Side-chain replacements in a minibinder against an Oleidesulfovibrio polyketide cyclase/dehydrase

The target is a polyketide cyclase/dehydrase from Oleidesulfovibrio, possibly a single domain of the full protein.

Target sequence: MLSRIVERSVVVAATPWTIWRVLTDFSAWQRWNPFMPSMQGTAEAGQDVEALIRLWGNSPSPYMLRVQQADFCRQLVLTGSFRMPGLADVIHCFIIAQLDSHTSRFTHGLRVSGIFVPLLAGRIGRAAGQGMETMNISLKAVAQARR

The site is a largely hydrophobic surface built mostly from loops and a stretch of helix. Target residues Ile115, Phe116, Pro118, Leu119 and Leu120 form a nonpolar patch, extended by Trp56, Phe82 and Leu87. Two target arginines, Arg83 in a loop and Arg123 in the helix, add positive charge.

The binder is a 94-residue minibinder with three helices, and its starting sequence is: HLLTLEEVIDAFIDLADIFANPNLTADEYKELIKKVKANIKDAKGLQKRLKKKHKNGEGDKKEVENQIIYAIFAEISAKALLKAARYFLAKAEQ

Predicted starting complex, target first:
Amino acid sequence: MLSRIVERSVVVAATPWTIWRVLTDFSAWQRWNPFMPSMQGTAEAGQDVEALIRLWGNSPSPYMLRVQQADFCRQLVLTGSFRMPGLADVIHCFIIAQLDSHTSRFTHGLRVSGIFVPLLAGRIGRAAGQGMETMNISLKAVAQARR
Amino acid sequence: HLLTLEEVIDAFIDLADIFANPNLTADEYKELIKKVKANIKDAKGLQKRLKKKHKNGEGDKKEVENQIIYAIFAEISAKALLKAARYFLAKAEQ
């Protein structure tokens, strides 16, 4: 009960390389990503990045995230905390799996843990679930518009 | 007015959203702390009312029991927010 996991996937008519370039071009996120409408930094393991995320409400909140993994064309993992560890701690996983020569599956996994989670799990499931689905649809559109 | 569980949770979320701003002044933290203390009091008052309702057999038993559990979660979460807000107030008064 101290954690909530949300997962959403989409099939994209693009290669893993194309999806990776869209995902890791953080400066462009504000143009297509309504769930995480701002991301500042670089997608390199060990780096800190500044994000806005709509986790449980209508207003995006600032997060300082750490790039835990940046496995080229395969996986991006970001971790961080709401203001301080223990309240609402997040792990964002973005996984790219090639299905055939022209299509891939893009998966966004989110784990939220901490003392707020027993109270807010339902709100997080609904708000983040809808936001992650919209993000996946937008990423798909951008990736498919790039050859 | 006596708050429902939904209203106690919505109030907590509003306070957490204020707390999300890393640039609050000491005066803003003091004001936030006052409101968080009121949220704790509201969660405790709701628990007392729900426990009385449960004891008296009023309403759906399962729903009332679930509401008691979530009112306890609301108190715990608001107390954690209070502790965190006090920490950042101390830093702001540094």
């Amino acid at each position: 009960m101290l954690s909530r996991i949300v997962e959403r996937s989409v099939v994209v008519a693009a290669t893993p390389w194309t999806i990776w370039r869209v995902l890791t071009d953080f400066s462009a996120w504000q143009r297509w990503n309504p769930f995480m409408p701002s991301m500042q930094g670089t997608a390199e393991a060990g780096q800190d990045v500044e994000a806005l995320i709509r986790l449980w409400g209508n207003s995006p909140s600032p997060y300082m995230l750490r790039v835990q993994q940046a496995d080229f064309c395969r996986q991006l993992v970001l971790t961080g905390s709401f203001r301080m560890p223990g309240l609402a701690d997040v792990i964002h996983c973005f996984i790219i799996a090639q299905l055939d020569s022209h299509t891939s599956r893009f998966t966004h996994g989110l784990r939220v843990s901490g003392i707020f989670v027993p109270l807010l799990a339902g709100r997080i499931g609904r708000a983040a679930g809808q936001g992650m689905e919209t993000m996946n649809i937008s990423l798909k559109a951008v990736a498919q518009a790039r050859r | 007015h006596l708050l429902t569980l939904e209203e106690v949770i919505d109030a907590f979320i509003d306070l957490a959203d204020i707390f999300a701003n890393p640039n609050l002044t000491a005066d803003e933290y003091k004001e936030l702390i006052k409101k968080v203390k009121a949220n704790i009091k509201d969660a405790k008052g709701l628990q007392k009312r729900l426990k009385k309702k449960h004891k008296n057999g009023e309403g759906d038993k399962k729903e009332v029991e679930n509401q008691i559990i979530y009112a306890i979660f609301a108190e715990i979460s608001a107390k954690a927010l209070l502790k965190a807000a006090r920490y950042f107030l101390a830093k702001a008064e540094q």

Helices 1 and 3 supply most of its contacts. All structures and outcomes here are computed rather than measured, with each effect judged by comparing predicted interfaces. Every step is made on the reference, meaning the best design so far, and is compared with it.

1. When leucine in place of Tyr29 and glutamate in place of Ala80 are modeled, the predicted complex is destabilized. Binder Tyr29, on helix 2, hydrogen-bonds to target Arg83, whereas leucine has no hydroxyl and finds no lasting contact. On helix 3, Glu80 still lies against target Ile115, but it brings a carboxylate to a nonpolar surface. Either cost could explain the result, and neither replacement is kept.

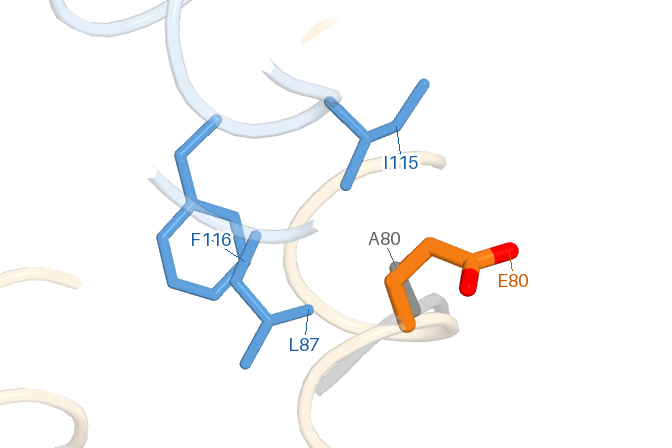
Glutamate in place of binder Ala80 near target Leu87, Ile115 and Phe116, with the old side chain gray, the new one orange and the target residues blue. The close-ups each come from a single predicted structure, whose polar contacts are dashed; the text counts only contacts that most of the models share.

2. Here valine in place of Ala20 and alanine in place of Ser77 are examined. Predicted binding is greatly diminished. Locally little looks amiss: Val20 on helix 1 still meets target Phe82, and Ala77 on helix 3 keeps target Leu119 and adds Phe116. Elsewhere, though, binder Glu6 loses its salt bridge to Arg123, and binder Phe12 and Phe19 come away from Leu120 and Phe82, respectively. The pair may disturb how helix 1 settles, and it is dropped.

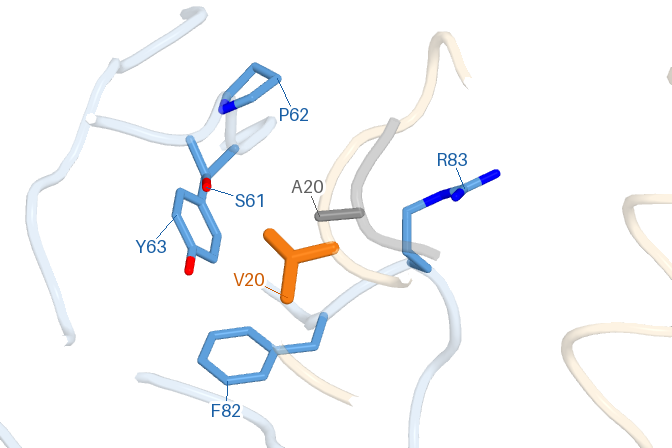
Valine in place of binder Ala20, with target Pro62, Phe82 and Arg83 among the residues drawn.

3. In this binder, tyrosine in place of Ile9 with methionine in place of Phe73 is predicted to reduce binding. Ile9 on helix 1 spans target Leu119 and Arg123, but tyrosine keeps only Leu119. Phe73 on helix 3 covers target Pro118 and Leu119, but methionine keeps only Pro118. The Glu6 salt bridge also goes. Binder Ser77 gains a hydrogen bond to the Ile115 backbone and binder Tyr87 reaches target Met84, apparently too little to compensate. The reference stays.

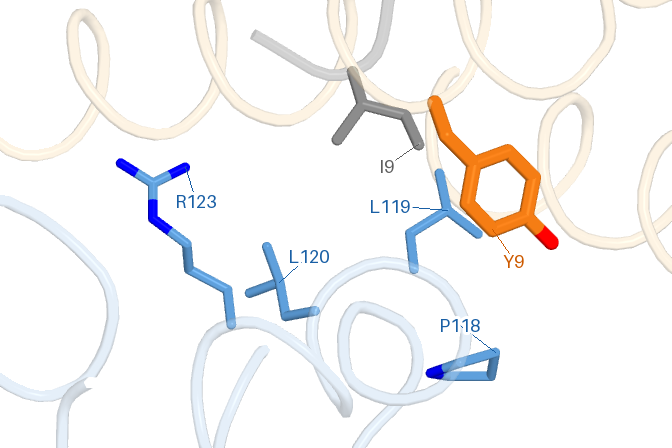
Tyrosine in place of binder Ile9, beside target Pro118, Leu119, Leu120 and Arg123.

4. When tyrosine in place of Ala16 is modeled, the predicted complex is strongly destabilized. This helix 1 alanine only grazes target Phe82, while tyrosine reaches Trp56, Phe82 and Phe116. Those are attractive partners for an aromatic ring, but the binder shifts and Glu6 parts from Arg123. The likely reading is that the ring cannot fit without displacing the helix, so alanine stays.

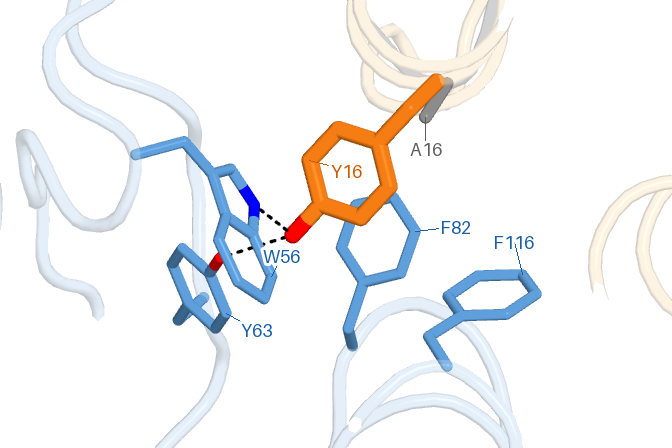
Tyrosine in place of binder Ala16, with target Trp56, Tyr63, Phe82 and Phe116.

5. This step examines leucine in place of Phe19. Predicted binding is essentially unaffected. Phe19, late in helix 1, rests against target Phe82, Arg83 and Leu87. Leucine gives up that packing but retains the backbone hydrogen bond to Arg83, and binder Tyr87 picks up target Met84. Either the ring contributes little or the new contact offsets its loss. The reference keeps phenylalanine.

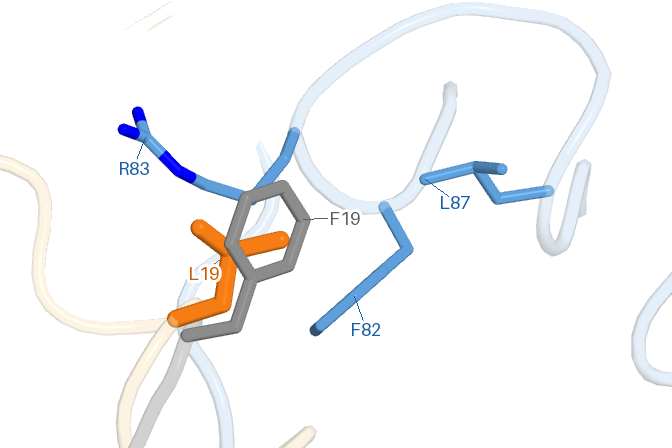
Leucine in place of binder Phe19, next to target Phe82, Arg83 and Leu87.

6. In this binder, aspartate in place of Ala80 sharply reduces predicted binding. The alanine methyl sits against target Ile115, but the variant cannot be placed reliably, so its contacts are unknown. A short, charged side chain here would probably have to shed water with no polar partner to repay the cost. Made alone, this replacement shows that position 80 is sensitive in its own right, and it is discarded.

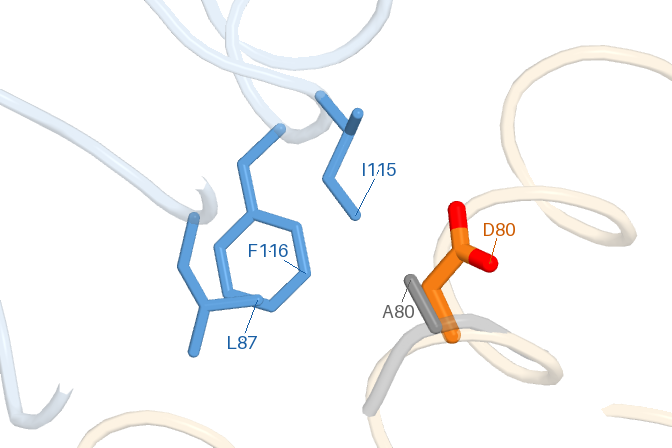
Aspartate in place of binder Ala80, with target Leu87, Ile115 and Phe116.

7. When alanine in place of Ile9 and lysine in place of Ala80 are modeled, the computed complex is much less stable. Ala9 hardly reaches target Leu119 and Arg123, both of which isoleucine covers. Lys80 extends beyond target Ile115 to Leu87 and Phe116, but carries a charge into these hydrophobic surroundings. Lost packing and a poorly solvated charge may both contribute, and the reference is unchanged.

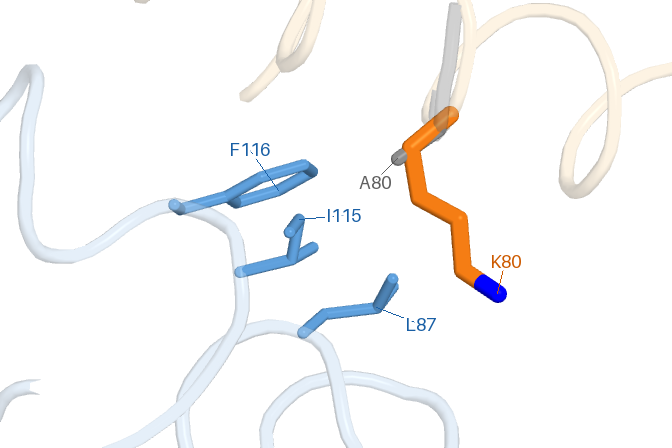
Lysine in place of binder Ala80, with target Leu87, Ile115 and Phe116.

8. Here valine in place of Glu6 and glutamine in place of Leu81 are examined. Expected binding falls steeply, and no dependable binding geometry emerges. In the reference, Glu6 on helix 1 pairs with target Arg123, and Leu81 on helix 3 lies against target Phe116. Valine cannot form a salt bridge, and an amide is presumably a poorer partner for the ring. The two effects cannot be separated, and both replacements are dropped.

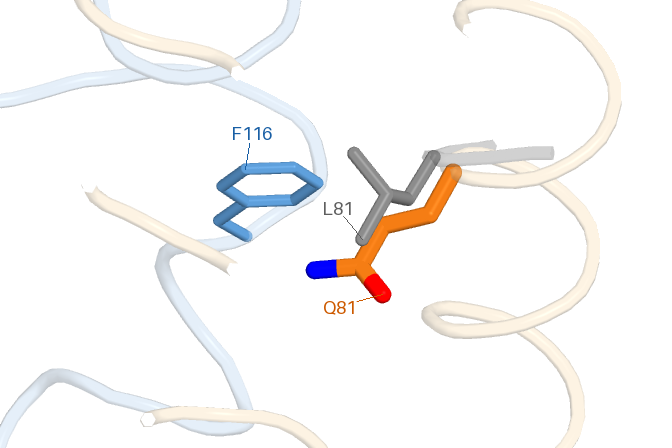
Glutamine in place of binder Leu81 near target Phe116, with the variant laid onto the reference pose.

9. In this binder, arginine in place of Pro22 does not appreciably alter predicted binding. The proline, in the loop after helix 1, only brushes target Pro62 and Arg83. Arginine makes fuller contact with Arg83 but brings two positive charges together, so packing and repulsion may roughly cancel. Proline stays.

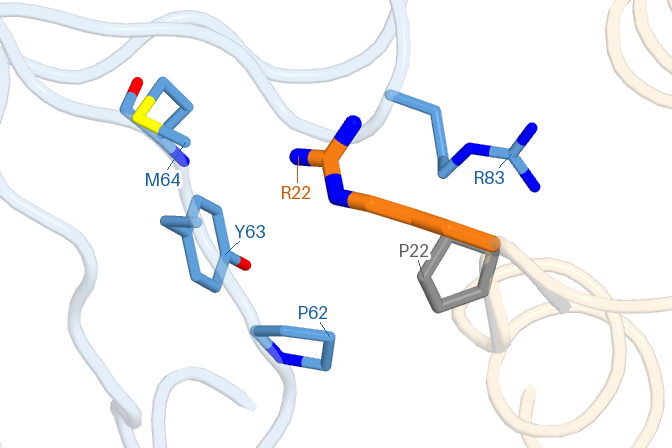
Arginine in place of binder Pro22, near target Pro62, Tyr63, Met64 and Arg83.

10. When tyrosine in place of Phe73 is modeled, the predicted complex is stabilized. Tyrosine covers target Pro118 and Leu119 just as phenylalanine does, unlike the methionine of step 3, which suggests that a flat ring suits this surface. The hydroxyl has no evident target partner, so the contacts do not explain the gain. The Tyr73 design becomes the reference.

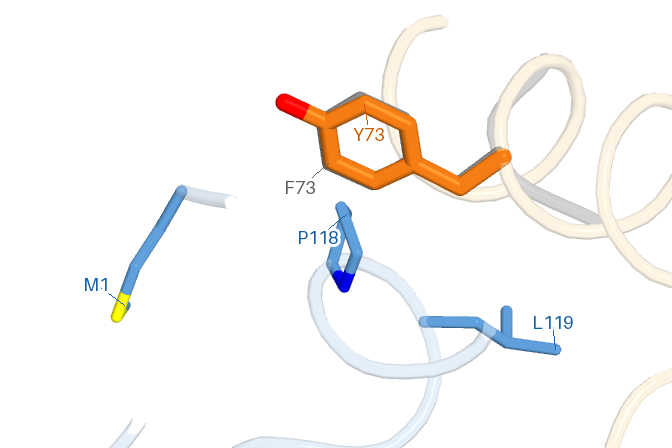
Tyrosine in place of binder Phe73, with target Met1, Pro118 and Leu119.

11. This step examines glutamate in place of both Phe19 and Phe88. Predicted binding is severely diminished, leaving the binder's position uncertain. In the reference, Phe19 contacts target Phe82 and Arg83, and Phe88 on helix 3 also leans on Arg83. Acids might seem natural partners for an arginine, but its flat guanidinium group and aliphatic stem also pack well against rings. Since leucine is tolerated at 19, the trouble may be the added charge, the loss of Phe88, or both. The phenylalanines remain.

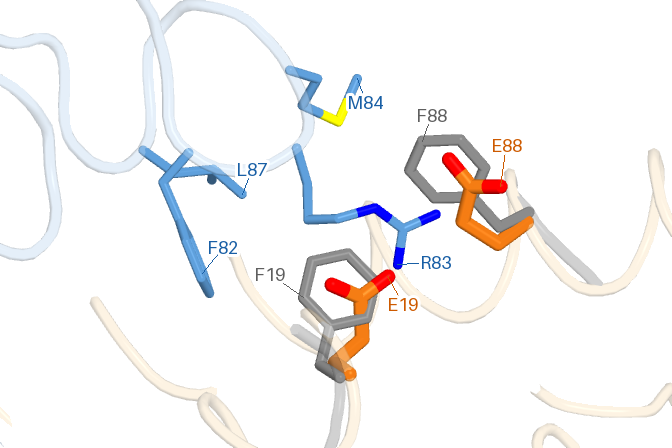
Glutamates in place of binder Phe19 and Phe88, laid onto the reference pose, with target Phe82, Arg83, Met84 and Leu87.

12. In this binder, leucine in place of both Ile9 and Ile76 is predicted to reduce binding. Leu9 holds target Leu119 but loses Arg123, and Leu76 on helix 3 only skims the target Ile115 that isoleucine presses against. Size and hydrophobicity are nearly unchanged, so the branching of the side chain seems to matter at one or both positions. Neither leucine is carried forward.

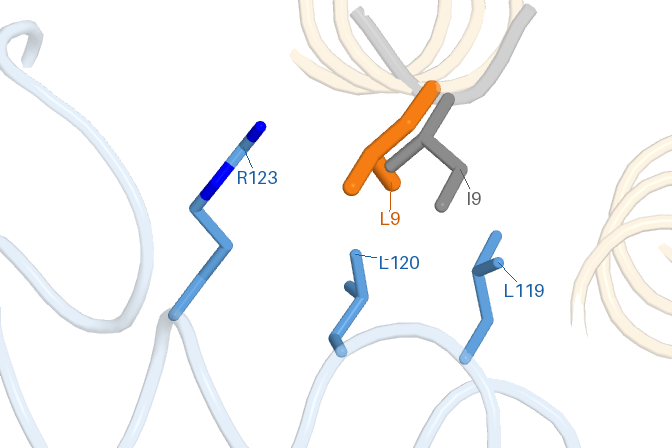
Leucine in place of binder Ile9, beside target Leu119, Leu120 and Arg123.

13. When phenylalanine in place of Ser77 and tyrosine in place of Phe88 are modeled, the predicted complex is heavily destabilized, with no trustworthy arrangement of the two chains. In the reference, Ser77 fits against target Phe116 and Leu119, and Phe88 against Arg83. Crowding by a large ring at 77 is plausible, although the extra hydroxyl at 88 is never tested alone. The reference stands.

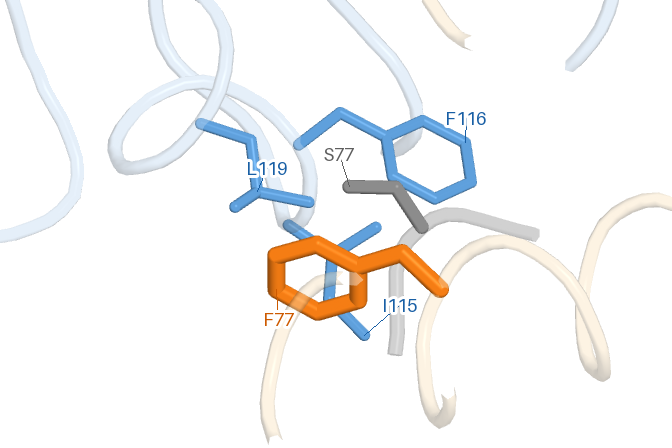
Phenylalanine in place of binder Ser77, with target Ile115, Phe116 and Leu119.

14. Here asparagine in place of Glu6 and glutamine in place of Leu81 are examined. Computed binding is greatly diminished. The salt bridge to target Arg123 and the packing against Phe116 both dwindle to glancing contacts. Binder Ile9 also leaves Arg123, and binder Asn21 loses its backbone hydrogen bond to Arg83, suggesting a wider loosening. As in step 8, the acid and the leucine go together, so neither loss can take sole blame. The pair is discarded.

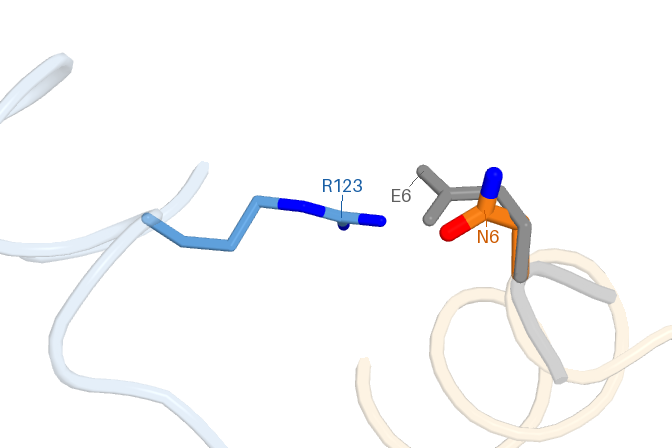
Asparagine in place of binder Glu6, with target Arg123.

15. In this binder, leucine in place of Asn39 with lysine in place of Ala90 boosts predicted binding. Neither position, 39 on helix 2 or 90 on helix 3, holds a persistent target contact before or after. Binder Ser77 does gain a hydrogen bond to the target Ile115 backbone, though step 3 shows that this bond does not ensure improvement. The effect is probably indirect, perhaps through the packing of the helical bundle, and cannot be assigned to either replacement. Both are kept.

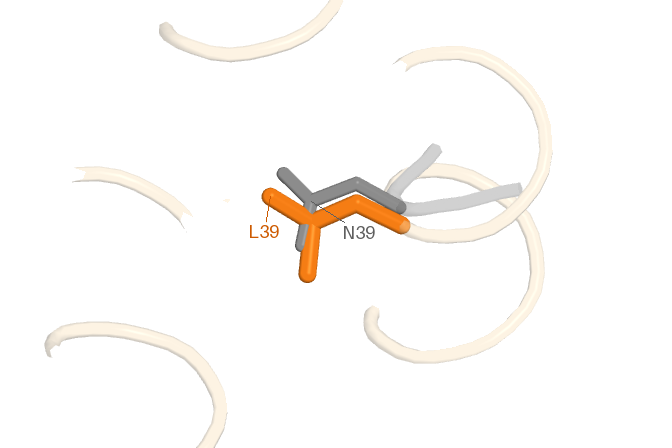
Leucine in place of binder Asn39, with no target residue near enough to be drawn.

The best design overall carries Leu39, Tyr73 and Lys90. Its interface is confidently modeled, and it is predicted to bind better than the starting design.

Final sequence: HLLTLEEVIDAFIDLADIFANPNLTADEYKELIKKVKALIKDAKGLQKRLKKKHKNGEGDKKEVENQIIYAIYAEISAKALLKAARYFLKKAEQ

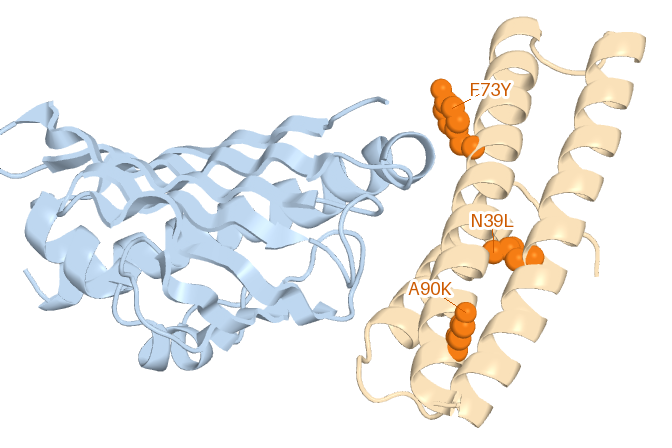
The whole final complex, with the target pale blue, the binder pale orange and the side chains that differ from the start as orange spheres.

The predictions favor a closely fitted nonpolar face over the target patch from Ile115 to Leu120. Binder Ile9, Phe12 and Ile13 provide it from helix 1, and Tyr73, Ala74, Ile76, Ala80 and Leu81 from helix 3. Single replacements support tyrosine at 73 and alanine at 16 and 80. Paired ones suggest, less firmly, keeping isoleucine at 9 and 76, leucine at 81, alanine at 20 and serine at 77.

Around that face, the favored designs engage both target arginines. Binder Glu6 and Asp10 form salt bridges with Arg123, while Arg83 is held by packing from Phe19 and Phe88, a hydrogen bond from Tyr29, and backbone hydrogen bonds from residues 19 and 21. Position 19 also accepts leucine. Binder Asp17 hydrogen-bonds to target Trp56, though it is never varied.

The predictions disfavor charge at 80, a bulky ring at 16 and probably at 77, and acids in place of the two rings beside Arg83. Extra contacts at one position are a poor guide when established ones are lost elsewhere, and positions away from the interface are worth exploring too.